# Mutating an antibody Fv against a Thalassospira receiver domain protein

The target was the cyclic-phosphate processing Receiver domain-containing protein from Thalassospira.

Target sequence: MTYSLFIDDERFPVDDKAIIVRSVEAAIAYVRENGAPRHVSFDNDLGPGKREGWEFARWLVEYDLDLRRLPEDFTFSVHSQNCVRGPYIEGTLNRYLCDRQSDFTD

Starting Fv, numbered sequentially along each chain: VH: QVQLQQSGPELVKPGASVKISCKASGYSFTTLRFSWVKQRPGEGPEWIGRITLNTGYRSSTGKFKDKATLTADKSSNTAYIHLSSLTSEDSAVYFCARDEEFEGMDYWGQGTTLTVSS VL: DIQMTQSPASLSASVGEAVTITCRLSENIFAYLAWYQQKQGKSPQLLVYRDDDLKEGVPSRFSGSGSGTQFSLKINSLQPEDFGTYYCQHYEVLKQTFGGGTKLEIK

Backbone model:
Amino acid sequence: MTYSLFIDDERFPVDDKAIIVRSVEAAIAYVRENGAPRHVSFDNDLGPGKREGWEFARWLVEYDLDLRRLPEDFTFSVHSQNCVRGPYIEGTLNRYLCDRQSDFTD
Amino acid sequence: QVQLQQSGPELVKPGASVKISCKASGYSFTTLRFSWVKQRPGEGPEWIGRITLNTGYRSSTGKFKDKATLTADKSSNTAYIHLSSLTSEDSAVYFCARDEEFEGMDYWGQGTTLTVSS
Amino acid sequence: DIQMTQSPASLSASVGEAVTITCRLSENIFAYLAWYQQKQGKSPQLLVYRDDDLKEGVPSRFSGSGSGTQFSLKINSLQPEDFGTYYCQHYEVLKQTFGGGTKLEIK
Repeated sequence: MTYSLFIDDERFPVDDKAIIVRSVEAAIAYVRENGAPRHVSFDNDLGPGKREGWEFARWLVEYDLDLRRLPEDFTFSVHSQNCVRGPYIEGTLNRYLCDRQSDFTD
Repeated sequence: QVQLQQSGPELVKPGASVKISCKASGYSFTTLRFSWVKQRPGEGPEWIGRITLNTGYRSSTGKFKDKATLTADKSSNTAYIHLSSLTSEDSAVYFCARDEEFEGMDYWGQGTTLTVSS
Repeated sequence: DIQMTQSPASLSASVGEAVTITCRLSENIFAYLAWYQQKQGKSPQLLVYRDDDLKEGVPSRFSGSGSGTQFSLKINSLQPEDFGTYYCQHYEVLKQTFGGGTKLEIK
């Protein structure tokens, strides 16, 4: 199944076909049950006392390290206004995806 | 229950190479990740690197990139660390550990003592 | 490079006392932190992961806390089996680093 995932505690995606998850736990459960998304749009701040979007980004890297399920055309975007953690999500995923391309070319 | 069994102690001369094994039992091989850790006497643990058995993906610190090579044999549920160009600085106990996503290193091998002596 | 400072380096305490061990990072790296106990001649044993989650089977007198750059392991009502060396570890996606350790001795 090809799908896009939108993680945000309140907002709605522009793409009305995107799957909405309201927490890190819900996002993880959805990916485990339905397989890897082709695209993820990240918010970081998911509510008081809640796990943050950077934790899902990290989980997604670990998921792909274990199973290599992210498609070769996987993309992401960050719609967070958090000026520290938004760039951290971008940096983590960009570094990983760049390294993955190198590691899988044998 | 997960168990990690490491190969026995090694006594080698400077300049030699050694290969230490870590066999996992009681767990599915296809999702298992192994970390390797070095600990010199009287010192704290030092993370060497990790290998993901299903994909073969490896990561390590720059300090160990040219010293240690991590490999795995999925058919036997065994991870290996190959240490090359050994010096007395490489004398230590080497541990393997299972490395879960969010749960850190939750199961450890018994350790393998390496002694590099002229 | 991220520097980790674990303190104190050693600590003497009596059975029944409470102790706190700290781990400070030179900057916030958005990683998880774990705590390990190591007895002389043995492998490290995981106590706490993801900053404050207690591993199954670890006594509730152990607790982790902290975020960002400062993290603590607290041991309430020390037992004879709690003496040993304690290590913090931050673990990122692609690399992991251990602290220098805290040796906890019986007084």

All structures and outcomes here are predictions from a modeled interface, not measurements.

## Step 1: heavy Y57P

Heavy Y57P, in CDR-H2, was predicted to be damaging, so the starting design remained the parent, the best design so far. The tyrosine had rested against target Leu65 and Asp103, whereas proline made no lasting contact. Proline lacks the reach of an aromatic side chain and restricts the backbone, and either could have mattered.

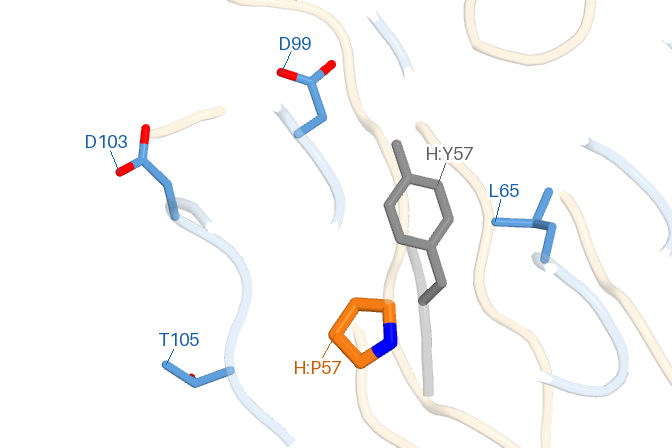
Heavy Y57P, with the old side chain in gray, the new one in orange, and target Leu65, Asp99, Asp103 and Thr105 in blue. Dashes in these pictures mark polar contacts in a single prediction; the description keeps to bonds found in a majority of the models.

## Step 2: heavy T31L/F102Y, light N28F/Y32H

Combining heavy T31L/F102Y with light N28F/Y32H was predicted to be damaging, and the set was dropped. In the parent, heavy Phe102 lay against target Ile28 and Trp59, while light Tyr32 met target Trp54 and Arg58 and hydrogen-bonded to Glu55. The other two positions had little or no contact. The mutant could not be placed reliably, so disturbance of the two aromatic sites is only a plausible explanation.

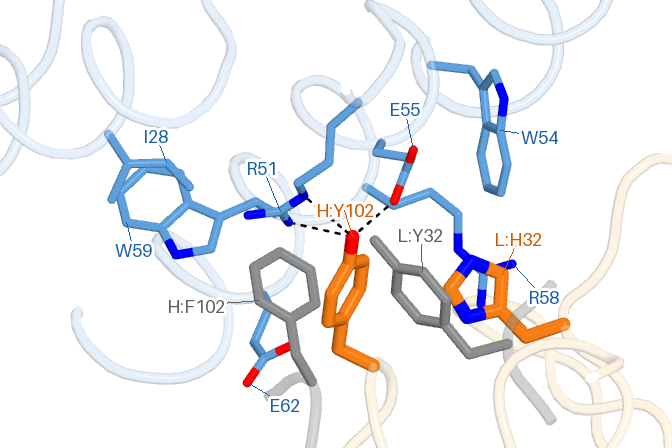
Heavy F102Y and light Y32H near target Ile28, Trp54, Glu55, Arg58 and Trp59.

## Step 3: heavy T55G, light F30I/Y91W/V93S

Heavy T55G with light F30I/Y91W/V93S was also predicted to be damaging and was discarded. Heavy Thr55 had hydrogen-bonded to the backbone of target Leu65, light Phe30 had covered a patch around target Trp54, and light Tyr91 and Val93 had both touched target Arg58. With no dependable model of the new complex, no single mutation could be blamed.

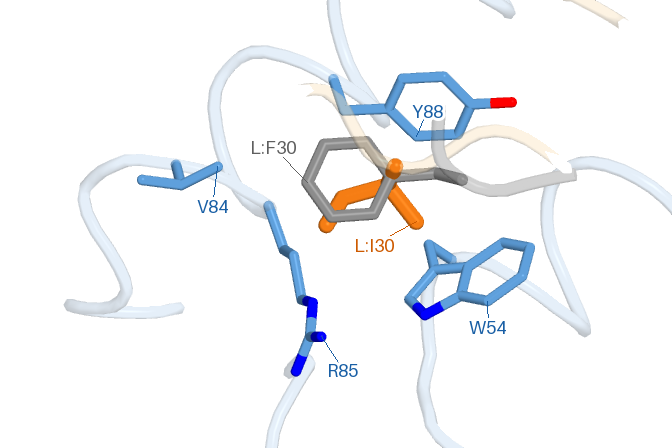
Light F30I beside target Trp54, Val84, Arg85 and Tyr88.

## Step 4: light F30Y

On its own, light F30Y in CDR-L1 was predicted to be damaging, leaving the parent unchanged. Phenylalanine had nestled among target Trp54, Val84, Arg85 and Tyr88. Tyrosine adds only a hydroxyl, which may be unwelcome on this largely nonpolar patch, but the mutant's placement was too uncertain to tell.

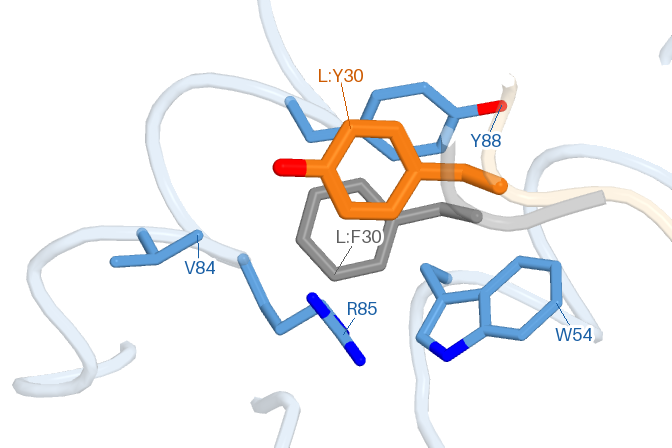
Light F30Y with target Trp54, Val84, Arg85 and Tyr88.

## Step 5: light L94F

Light L94F, in CDR-L3, was predicted to be advantageous and became part of the parent. Leucine had only grazed target Arg95 and Asp99, while phenylalanine settled against target Thr92, Arg95 and Tyr96. The larger, flat side chain probably reached surface that leucine could not. Hydrogen bonds also appeared from heavy Arg33 to the backbone of target Glu62 and from heavy Tyr57 to target Asp99.

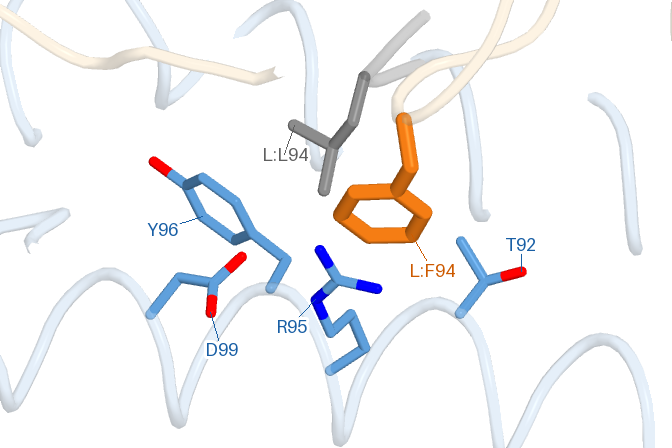
Light L94F near target Thr92, Arg95, Tyr96 and Asp99.

## Step 6: light E92W

Nearby, light E92W was predicted to be damaging and was not kept. Glutamate had hardly engaged the target, whereas tryptophan lay against target Thr92, Arg95 and Tyr96, the patch that light Phe94 used in the parent. The binder shifted, and both hydrogen bonds gained in step 5 disappeared. The two large rings may have competed for one surface.

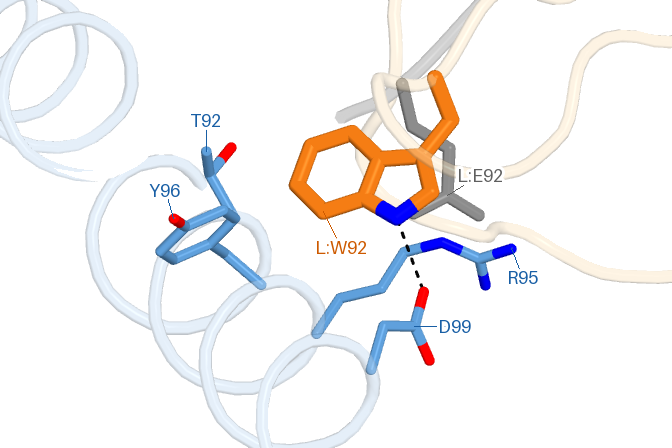
Light E92W near target Thr92, Arg95, Tyr96 and Asp99, with the old binder superimposed on the new pose.

## Step 7: light R50K

Light R50K, in CDR-L2, was predicted to be tolerated but neutral, so the parent kept arginine. Both side chains put a positive charge close to target Arg51, presumably leaving the local electrostatics much the same.

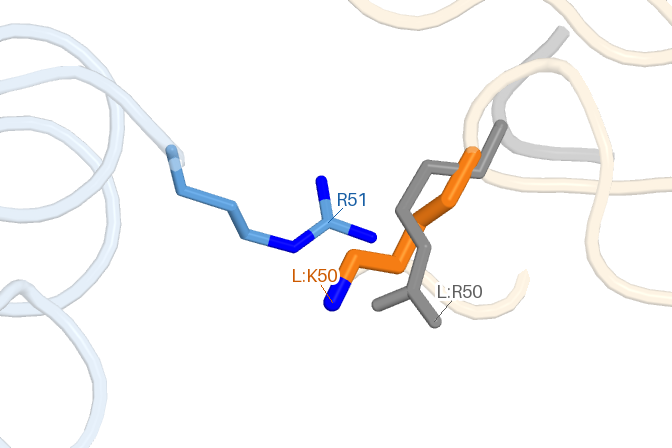
Light R50K beside target Arg51.

## Step 8: heavy Y57N, light R50K

Pairing heavy Y57N with light R50K was predicted to be damaging, and neither was retained. Heavy Tyr57 had spanned target Leu65, Tyr96, Asp99 and Phe104. Asparagine reached only target Leu65, though it added a hydrogen bond to that residue's backbone. Since light R50K alone had been neutral, losing the broad ring was the likelier cause.

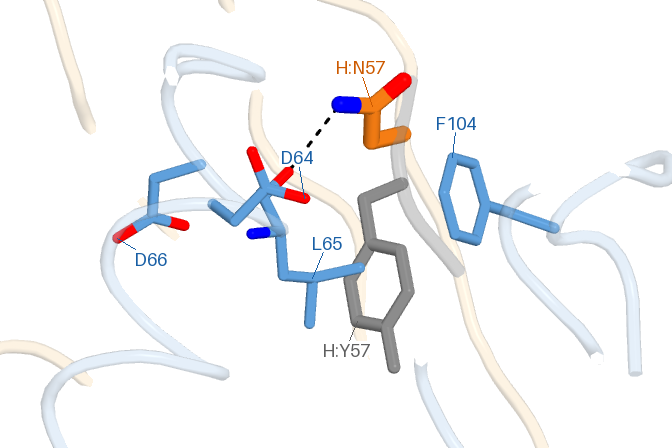
Heavy Y57N near target Asp64, Leu65, Asp66 and Phe104, with the old binder overlaid on the new pose.

## Step 9: light F30H/V93A

Light F30H/V93A was predicted to be severely damaging and was rejected. Histidine stayed against target Trp54 and Tyr88 and hydrogen-bonded to Arg85, but lost target Val84 and a backbone hydrogen bond to Tyr88. Alanine only brushed target Arg58 and Val61, where valine had made steady contact. A more polar ring and a shorter side chain could both have loosened the fit.

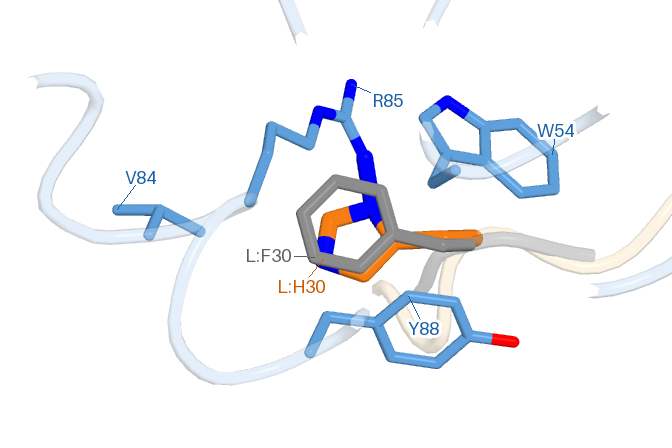
Light F30H among target Trp54, Val84, Arg85 and Tyr88.

## Step 10: light R50D

The charge reversal light R50D was predicted to be damaging, so arginine stayed. Aspartate replaced the like-charge pairing at target Arg51 with a salt bridge, but it also sat near the negative target Glu55. Heavy Thr52 and Thr55 lost contact with target Asp66 as well. One repulsion seems to have been traded for another, a risk wherever opposite charges lie side by side.

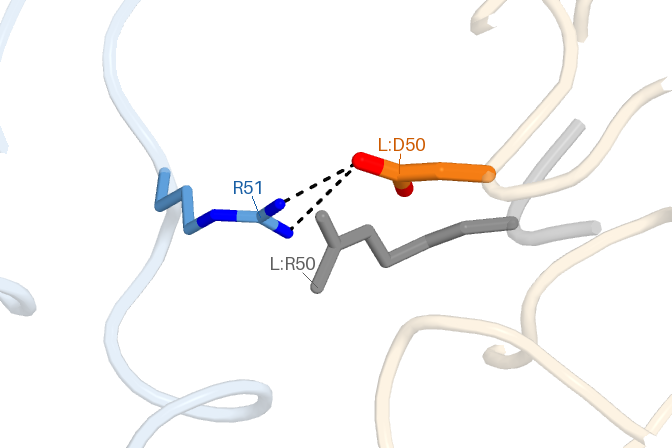
Light R50D next to target Arg51.

## Step 11: heavy T52Y

In CDR-H2, heavy T52Y was predicted to be advantageous and was carried forward. Threonine had touched only target Asp66. Tyrosine stretched along target Glu62, Leu65 and Asp66 and hydrogen-bonded to Glu62. A ring with a polar tip appears to suit this partly greasy, partly acidic helix face, enough to outweigh losing the two hydrogen bonds from step 5.

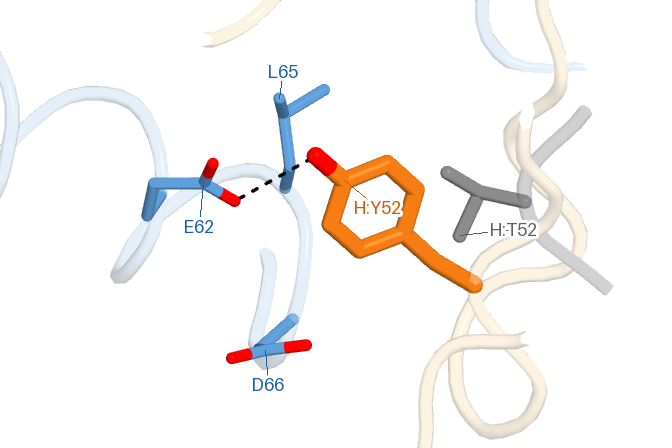
Heavy T52Y alongside target Glu62, Leu65 and Asp66.

## Step 12: heavy L32Y, light A31G

Together, heavy L32Y and light A31G were predicted to be advantageous, and both entered the parent. The contacts did not explain why. Heavy position 32, in CDR-H1, had no stable contact before or after, and light position 31 only skimmed target Trp54 and Arg58. Elsewhere, heavy Asn54 gained contact with target Leu67 and heavy Arg33 lost its salt bridge to target Asp66, so the loops may have adjusted.

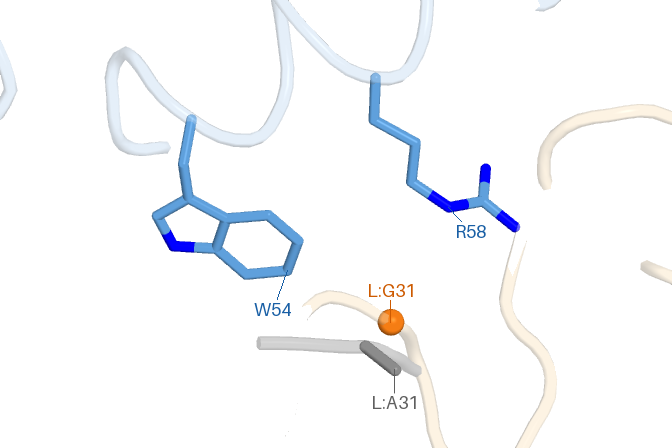
Light A31G near target Trp54 and Arg58.

## Step 13: heavy Y57L, light Y32N

Heavy Y57L with light Y32N was predicted to be damaging, and the parent stood. Heavy Tyr57 had lain on target Leu65 and Phe104, but leucine made only glancing contacts. Light Asn32 kept target Trp54 and hydrogen-bonded to Arg58, yet lost Glu55. The binder shifted, and the salt bridge from light Asp53 to target Arg51 broke. Either missing ring could have been responsible.

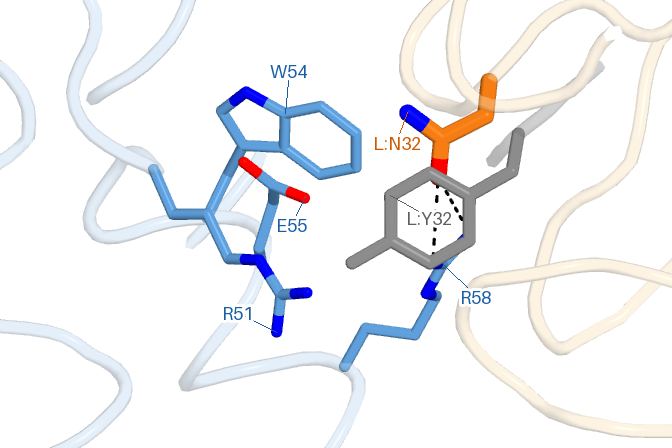
Light Y32N with target Arg51, Trp54, Glu55 and Arg58.

## Step 14: heavy Y57F

Heavy Y57F was predicted to be tolerated, with no clear gain, so tyrosine remained. Phenylalanine preserved the contacts with target Leu65 and Phe104. Set beside the proline, asparagine and leucine variants, this suggested that the aromatic ring mattered here and the hydroxyl was dispensable.

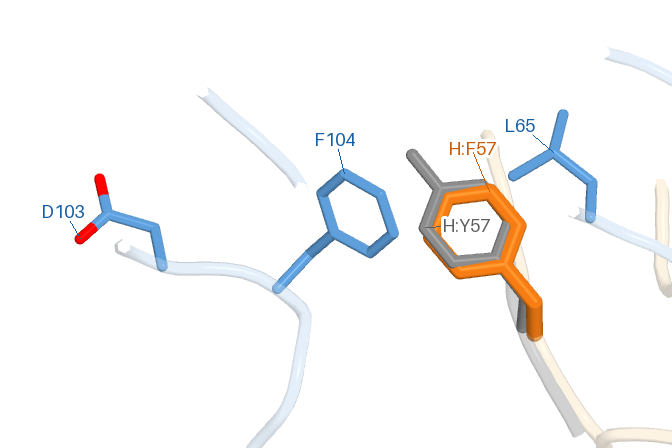
Heavy Y57F beside target Leu65, Asp103 and Phe104.

## Step 15: heavy N54R/E101I, light F30I/V93T

As a set, heavy N54R/E101I and light F30I/V93T were predicted to be advantageous, and all were adopted. Heavy Arg54 formed a salt bridge with target Asp66 where asparagine had made a hydrogen bond. Heavy Ile101, in CDR-H3, gave up a salt bridge to target Arg32 and a hydrogen bond to Trp59, but lay against target Trp59 and Glu62 without bringing negative charge to that acidic helix.

Light Ile30 touched target Trp54, Arg85 and Tyr88, whereas the parent's phenylalanine had by then held only Trp54. Light Thr93, shaped like valine but bearing a hydroxyl, exchanged contact with target Val61 for hydrogen bonds to target Arg58 and Glu62. Each change was chemically plausible, but none was tested alone. Light F30I had also been in the discarded set of step 3, which shows how little a group's outcome says about one member.

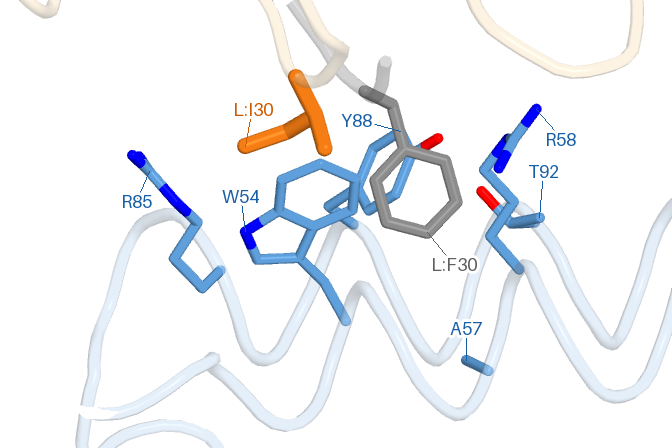
Light F30I among target Trp54, Arg58, Arg85 and Tyr88.

## Step 16: light Y32V

Light Y32V was predicted to be damaging and was set aside. Tyrosine had contacted target Trp54, Glu55 and Arg58, with a hydrogen bond to Glu55, while valine scarcely reached Arg58. Heavy Phe102 gained contacts with target Ile28, Arg51 and Glu55, but these apparently could not replace the tyrosine's reach and polar tip.

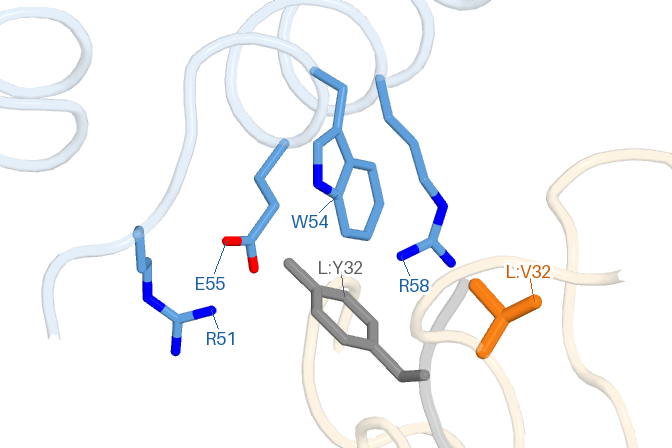
Light Y32V near target Arg51, Trp54, Glu55 and Arg58.

## The resulting design

The best design was the one from step 15, carrying heavy L32Y/T52Y/N54R/E101I and light F30I/A31G/V93T/L94F. It was predicted to be far better than the starting Fv, and its interface was modeled with confidence.

Final sequence: VH: QVQLQQSGPELVKPGASVKISCKASGYSFTTYRFSWVKQRPGEGPEWIGRIYLRTGYRSSTGKFKDKATLTADKSSNTAYIHLSSLTSEDSAVYFCARDEIFEGMDYWGQGTTLTVSS VL: DIQMTQSPASLSASVGEAVTITCRLSENIIGYLAWYQQKQGKSPQLLVYRDDDLKEGVPSRFSGSGSGTQFSLKINSLQPEDFGTYYCQHYETFKQTFGGGTKLEIK

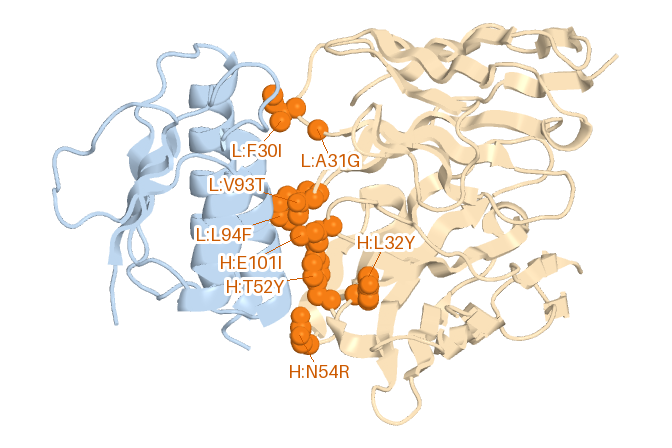
The whole final complex, with the target in pale blue, the binder in pale orange, and side chains that differ from the start as orange spheres.

## What the predictions favored

The modeled interface centered on the target's helical stretch from Trp54 to Leu67, and the predictions favored aromatic side chains along it. Single mutations supported tyrosine at heavy 52 and light 32, each combining broad contact with a hydrogen bond to a target glutamate. They also supported tyrosine or phenylalanine at heavy 57, over target Leu65 and Phe104, and phenylalanine at light 94, which ended up against target Val61 and Leu65.

Evidence from combinations was less direct. It favored a nonpolar residue at light 30 by target Trp54, isoleucine at heavy 101 by target Trp59, arginine at heavy 54 facing target Asp66, and threonine at light 93 between target Arg58 and Glu62. Heavy Tyr32 and light Gly31 were favored as a pair, for no evident reason. Salt bridges from heavy Arg33 to target Glu62 and from light Asp53 to target Arg51 remained in the final model, though neither position was mutated.

The predictions argued against replacing the rings at heavy 57 and light 32 with smaller side chains, placing a polar ring at light 30, adding tryptophan at light 92 beside light Phe94, or putting aspartate at light 50 near target Glu55.